The target was the carrier domain of TcpP, a nonribosomal peptide synthetase from Claviceps purpurea. Its site was a surface of helices and connecting loops, where a hydrophobic patch lay beside a cluster of serines.

Target sequence: ATADTKLSALMNTMSEALTIPAQMIRPELSFTDVGGNSLLAIKMLSALRQKGLSLSMSSLFLLPTISEISNHIIEFD

The binder was a nanobody (VHH) with this starting sequence: DVQLVESGGGLVQPGGSLRLSCAASGFTRSVHAMGWFRQAPGKEREFIGSIRVGTGPMFYAVSEKGRFTISRDNSKNTLYLQMNSLRPEDTAVYYCAASANIRAYDNQYWGQGTLVTVSS

Folding the sequences together gives this model.
Amino acid sequence: ATADTKLSALMNTMSEALTIPAQMIRPELSFTDVGGNSLLAIKMLSALRQKGLSLSMSSLFLLPTISEISNHIIEFD
Amino acid sequence: DVQLVESGGGLVQPGGSLRLSCAASGFTRSVHAMGWFRQAPGKEREFIGSIRVGTGPMFYAVSEKGRFTISRDNSKNTLYLQMNSLRPEDTAVYYCAASANIRAYDNQYWGQGTLVTVSS
Repeated sequence: ATADTKLSALMNTMSEALTIPAQMIRPELSFTDVGGNSLLAIKMLSALRQKGLSLSMSSLFLLPTISEISNHIIEFD
Repeated sequence: DVQLVESGGGLVQPGGSLRLSCAASGFTRSVHAMGWFRQAPGKEREFIGSIRVGTGPMFYAVSEKGRFTISRDNSKNTLYLQMNSLRPEDTAVYYCAASANIRAYDNQYWGQGTLVTVSS
């Protein structure tokens, strides 16, 4: 998948899993900026895995922007 | 793999300071971010802040800005947490964490934690 596809998947998953309006999810924000926490991270990562996408909980928190987080998503078959 | 060892925890009076260290070893070339979490008794693990390895600015949780400073010594693969103006509410086990892309996975690594007790 392209970098744009990974970013879109991450943002859509955030909107759905966290129950946050799409306009609140911007690529320059962090997971904590959009209200993420440890419990929501588990929900997020599970949803990503259902789409064939791997991301660690630590990357979700440790990277400062959603755009950067998406660069560390790994597609698996 | 990557191993993380925290140190520097201990007993400190309110208003005091501590500097925590996290030494990273092993396959550290693939680490792209390191950061600090804490967990107080009966609470969820809480993100404090992080730094991108190499070139990134520091990233902090809003509630702890001004009292805590994160830094990293690239030559020693060591992450620091400087904690000032400590309060009893800061009592927790402090964990170092790292993210690394190894063998086509985005991997997370955690230290065993170091206890900080803030008590008069």

Binding was never measured, and all structures and outcomes described here were computed. Residues are numbered sequentially along each chain, without an antibody numbering scheme.

At the start, the binder's framework residues Phe37 and Phe47 covered target Phe61 and Leu62, while CDR3 hydrogen-bonded to target Ser56, Ser58 and Ser59. Each trial made one change to the parent, meaning the best binder up to that point, and was compared with it.

Trial 1 made p.Ala33Arg in CDR1, where alanine rested against target Leu62. The change was predicted to be very harmful. The variant could not be placed reliably on the target, so its contacts were unknown. A positive charge may have been unwelcome between that leucine and the binder's own Arg52.

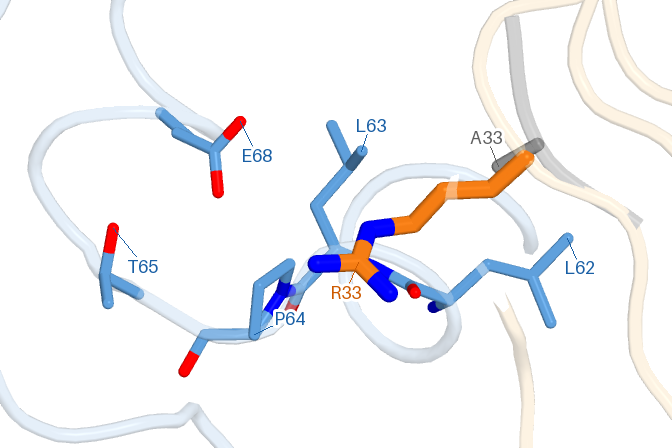
The p.Ala33Arg variant is laid onto the parent's pose, with the old side chain gray, the new one orange, and target residues including Leu62, Leu63 and Glu68 blue. In every panel, a dashed line is a polar contact in that particular model; a bond that most other predictions lack is treated as absent in the text.

Trial 2, p.Ala33Val, replaced the same alanine beside target Leu62. This was predicted to destabilize the complex severely, and no dependable binding arrangement emerged. Valine branches right next to the backbone, which may have crowded the position at its base.

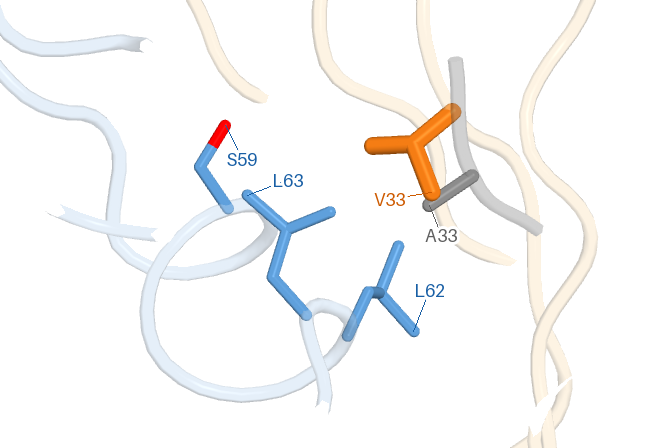
The p.Ala33Val change is shown with target Ser59, Leu62 and Leu63.

Trial 3 introduced p.Asn101Leu in CDR3, replacing a hydrogen-bond partner of target His72. It was predicted to be helpful, and the variant became the parent. Leucine lay against His72, which gained hydrogen bonds from binder His32 and Asp106, and the backbone of binder Ala98 bonded to target Ser58. Covering the histidine ring while neighbours met its polar needs probably outweighed the contacts lost with target Leu63 and the backbone of target Ser59.

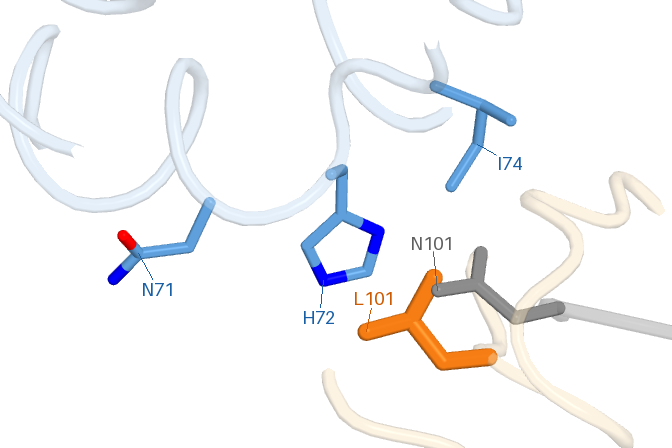
Target Asn71, His72 and Ile74 are drawn around p.Asn101Leu.

In trial 4, p.Ser99Lys altered a CDR3 serine that touched target Ser58 and hydrogen-bonded to target Ser59. Lysine was predicted to be harmful. It kept those contacts and reached target Ser56, Leu62 and His72 as well, but binder His32 lost its hold on His72. The long, charged side chain may have disturbed the polar network more than its extra contacts repaid.

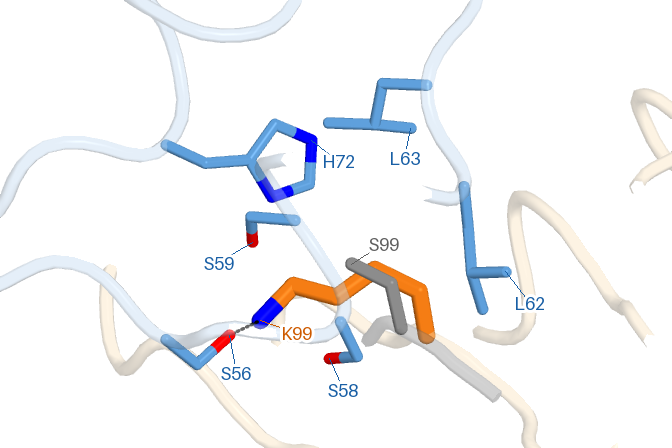
The p.Ser99Lys change appears among target Ser56, Ser58, Ser59, Leu62 and His72.

Trial 5, p.Ala104Gly, removed a CDR3 methyl group from a residue that only grazed target Ile74. This was predicted to stabilize the complex and was carried forward. Glycine was just as peripheral, and no new contact explained the gain. Its greater backbone freedom may have eased the loop's conformation.

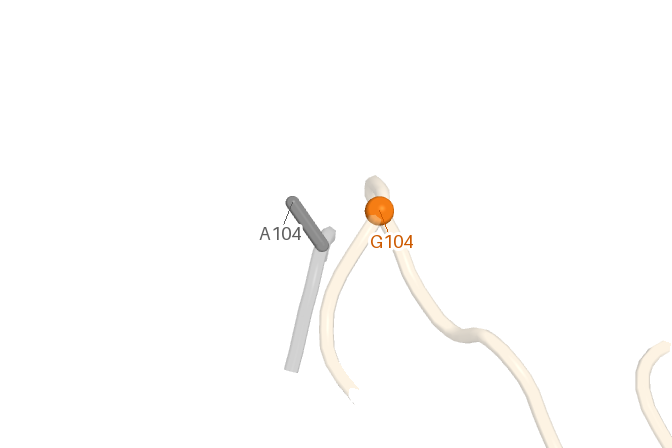
The p.Ala104Gly change is shown with no target residue near enough to draw.

Trial 6 applied p.Gly104Trp to that new glycine, at the fringe of target Ile74. The change was predicted to destabilize the complex. Despite its size, tryptophan made hardly any contact with Ile74, and binder Ser99 lost a hydrogen bond to target His72. The position seemed to matter more for loop shape than for packing.

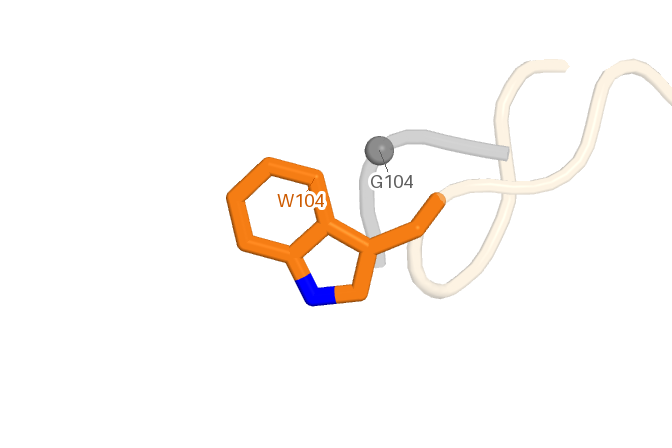
In this view of p.Gly104Trp, the target lies too far away to appear.

Trial 7 tested p.Tyr105His in CDR3, where tyrosine leaned on target Ile74. It was predicted to be harmless but brought no clear gain, so the parent stayed. Histidine only brushed Ile74, while binder Ala33 and Arg52 picked up contacts with target Leu63 and Pro64, respectively. Either these made up the loss or the tyrosine contact had contributed little.

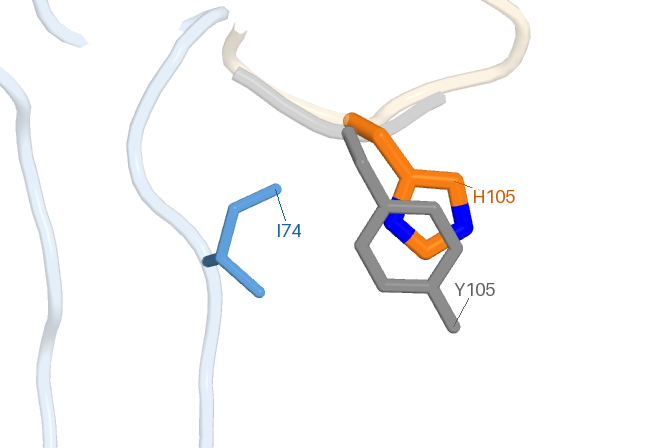
The p.Tyr105His change is drawn beside target Ile74.

Trial 8 made p.Asp106His in CDR3. The aspartate hydrogen-bonded to target Ser56, including its backbone, and to target Ser59 and His72. Replacing it was predicted to be very harmful. The binder shifted, putting the new histidine against target Leu63, Pro64 and Glu68 and taking binder Phe37 off target Phe61. A compact carboxylate can accept hydrogen bonds from several directions, an anchoring role the ring probably could not fill.

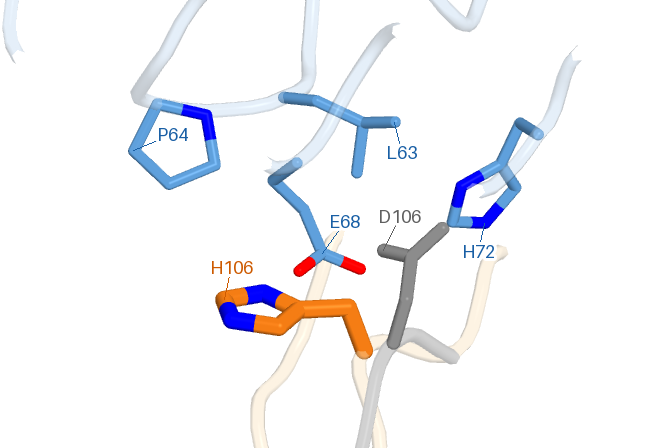
For p.Asp106His, the parent is laid onto the new pose, with target Leu63, Pro64, Glu68 and His72.

In trial 9, p.His32Gln replaced the CDR1 histidine that hydrogen-bonded to target His72. The change was predicted to be helpful and entered the parent. Glutamine kept that bond, binder Arg52 settled against target Pro64, and binder Ser99 traded its bond to His72 for contact with target Leu62. The flexible amide may have held the same partner while letting nearby residues fit better.

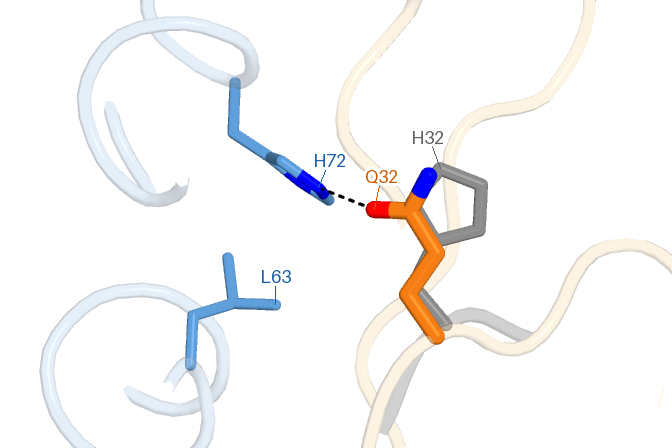
Target Leu63 and His72 accompany p.His32Gln in this view.

Trial 10, p.Val31Ile, lengthened a CDR1 residue that had no consistent contact with the target. It was predicted to leave the complex about as stable as before and was not kept. Isoleucine did not engage the target either, which likely explained the neutral result.

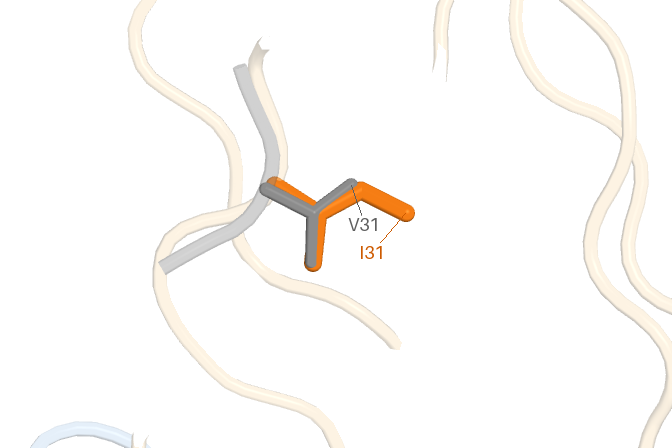
The p.Val31Ile change appears without any target residue in drawing range.

Trial 11 brought p.Asp106Tyr to the aspartate linking target Ser56, Ser59 and His72. Tyrosine was predicted to destabilize the complex greatly. The binder moved, and the ring lay against target Leu63, Pro64 and Glu68. A backbone hydrogen bond to His72 formed, but this position's bonds to the serines were gone. As with histidine, aromatic packing appeared to be a poor substitute for the carboxylate.

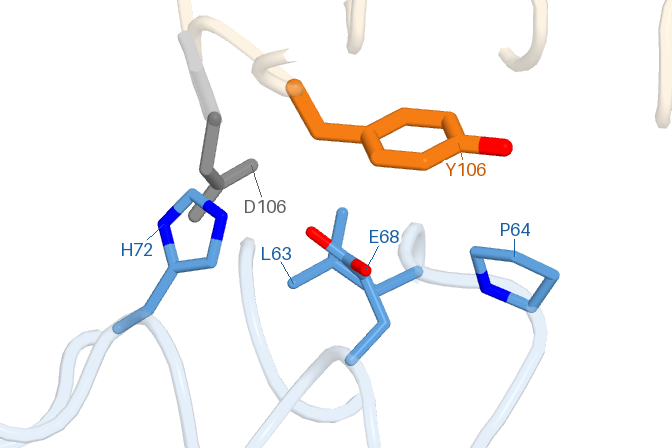
The parent is overlaid on the pose of p.Asp106Tyr, near target Leu63, Pro64, Glu68 and His72.

Trial 12 made p.Ala33Tyr, at a CDR1 alanine that by then touched both target Leu62 and Leu63. The change was predicted to be harmless, though without benefit, and alanine stayed. Tyrosine kept those contacts, reached target Pro64 and hydrogen-bonded to target Glu68. These gains may have been cancelled as binder Arg52 left Pro64 and binder Ser99 left Leu62. Size alone therefore seemed not to explain the arginine and valine results, although those came from an earlier parent.

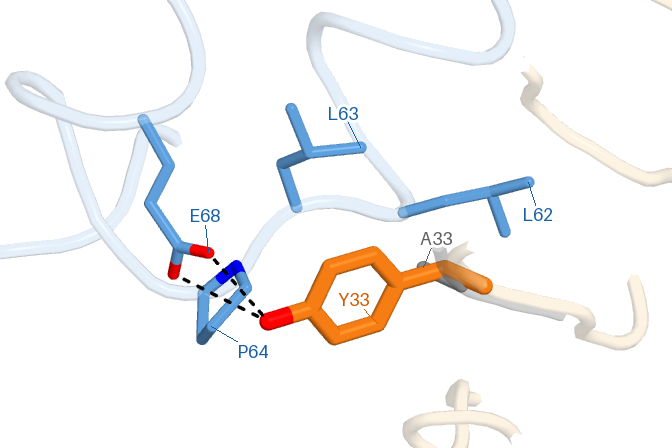
The p.Ala33Tyr change is shown against target Leu62, Leu63, Pro64 and Glu68.

In trial 13, p.Leu101Phe exchanged the CDR3 leucine covering target His72. This was predicted to be strongly harmful. Phenylalanine found no lasting contact with the target, suggesting that its larger, rigid ring could not sit where leucine had.

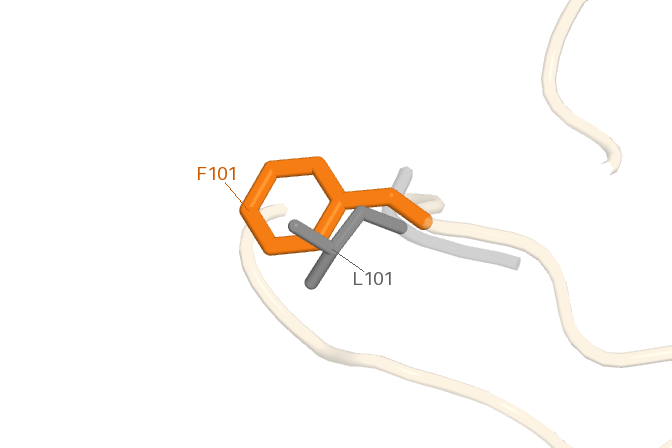
For p.Leu101Phe, the parent is laid onto the new pose, with no target residue close enough to show.

Trial 14 introduced p.Gln108Leu in CDR3, where glutamine lay against target Ser56 and hydrogen-bonded to the backbone of target Ser58. Leucine was predicted to destabilize the complex severely. The variant's placement was too uncertain to read contacts from. A hydrocarbon side chain could not have made that bond, and may have left a target backbone group without a partner.

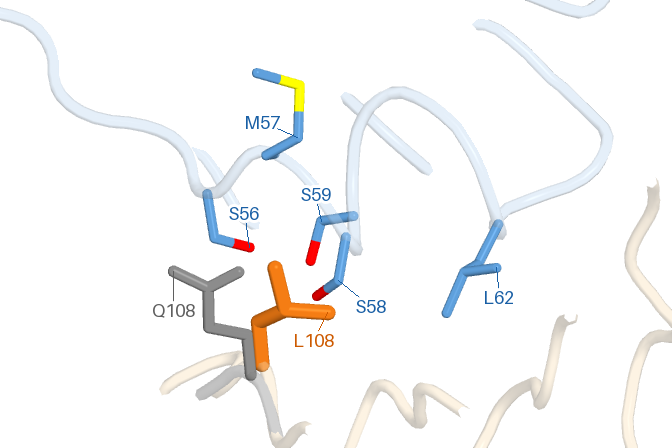
The p.Gln108Leu variant is laid onto the parent's pose beside target Ser56, Met57, Ser58 and Ser59.

Trial 15, p.Gln108Thr, put a shorter polar residue in place of the same glutamine at target Ser56 and Ser58. It was predicted to be very harmful. Threonine hydrogen-bonded to both serines, but the bond to the Ser58 backbone disappeared, as did the one between binder Ala98 and Ser58. Polarity apparently did not suffice without glutamine's reach.

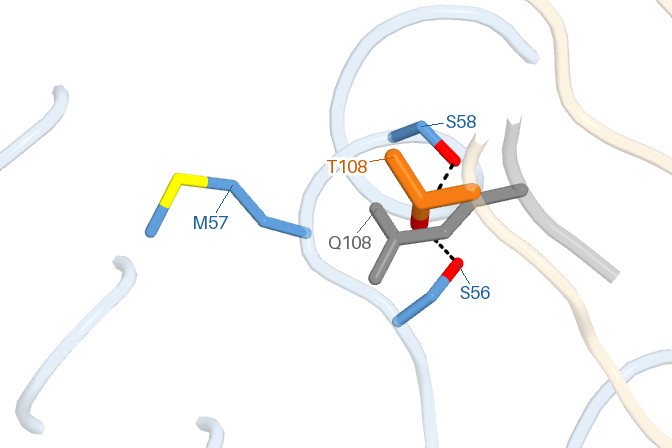
Target Ser56, Met57 and Ser58 are drawn with p.Gln108Thr.

Trial 16 tested p.Gln108Tyr, again at the glutamine bonded to the backbone of target Ser58. The change was predicted to destabilize the complex sharply, and it yielded no trustworthy pose. Although tyrosine can hydrogen-bond, its stiff ring probably could not put the hydroxyl where the amide had been.

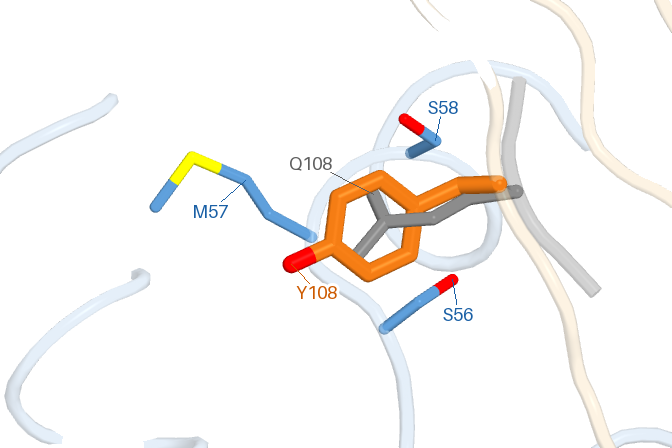
The p.Gln108Tyr change is shown next to target Ser56, Met57 and Ser58.

The best design overall came from trial 9 and carried p.His32Gln/p.Asn101Leu/p.Ala104Gly. Together these changes were predicted to stabilize the complex greatly relative to the start, and the interface was modelled with confidence.

Final sequence: DVQLVESGGGLVQPGGSLRLSCAASGFTRSVQAMGWFRQAPGKEREFIGSIRVGTGPMFYAVSEKGRFTISRDNSKNTLYLQMNSLRPEDTAVYYCAASALIRGYDNQYWGQGTLVTVSS

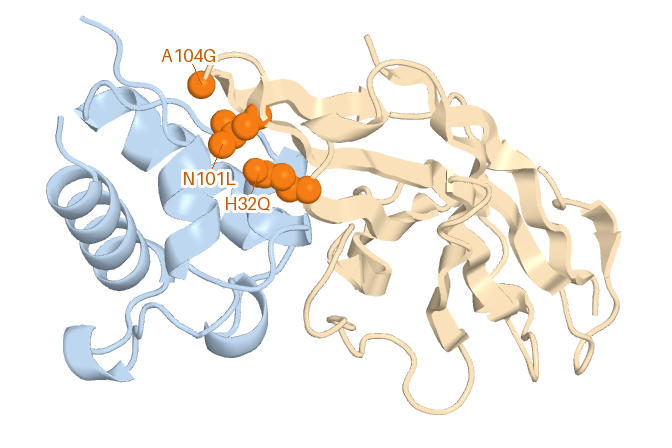
The whole final complex is shown with the target pale blue, the binder pale orange, and the side chains that differ from the start as orange spheres.

For this target, the predictions favored a binder that covered the hydrophobic patch and placed polar groups precisely beside it. Binder Phe37 and Phe47 lay over target Phe61 and Leu62, binder Ser50 bonded to the Leu62 backbone, and binder Arg52 and Phe59 met target Pro64, with Arg52 also forming a salt bridge to target Glu68. None of these binder positions was varied, so their importance was inferred from contacts alone.

Among the tested positions, the predictions favored keeping binder Asp106 and Gln108 against the target's serines. Around target His72 they favored a flexible amide at binder position 32 and leucine at 101, with glycine at 104 in the same CDR3 loop. Binder position 33 accepted alanine or tyrosine, and positions 31 and 105 tolerated the changes tried. The predictions argued against arginine or valine at 33, lysine at 99, phenylalanine at 101, tryptophan at 104, aromatic rings at 106, and side chains at 108 unable to bond to the target's backbone.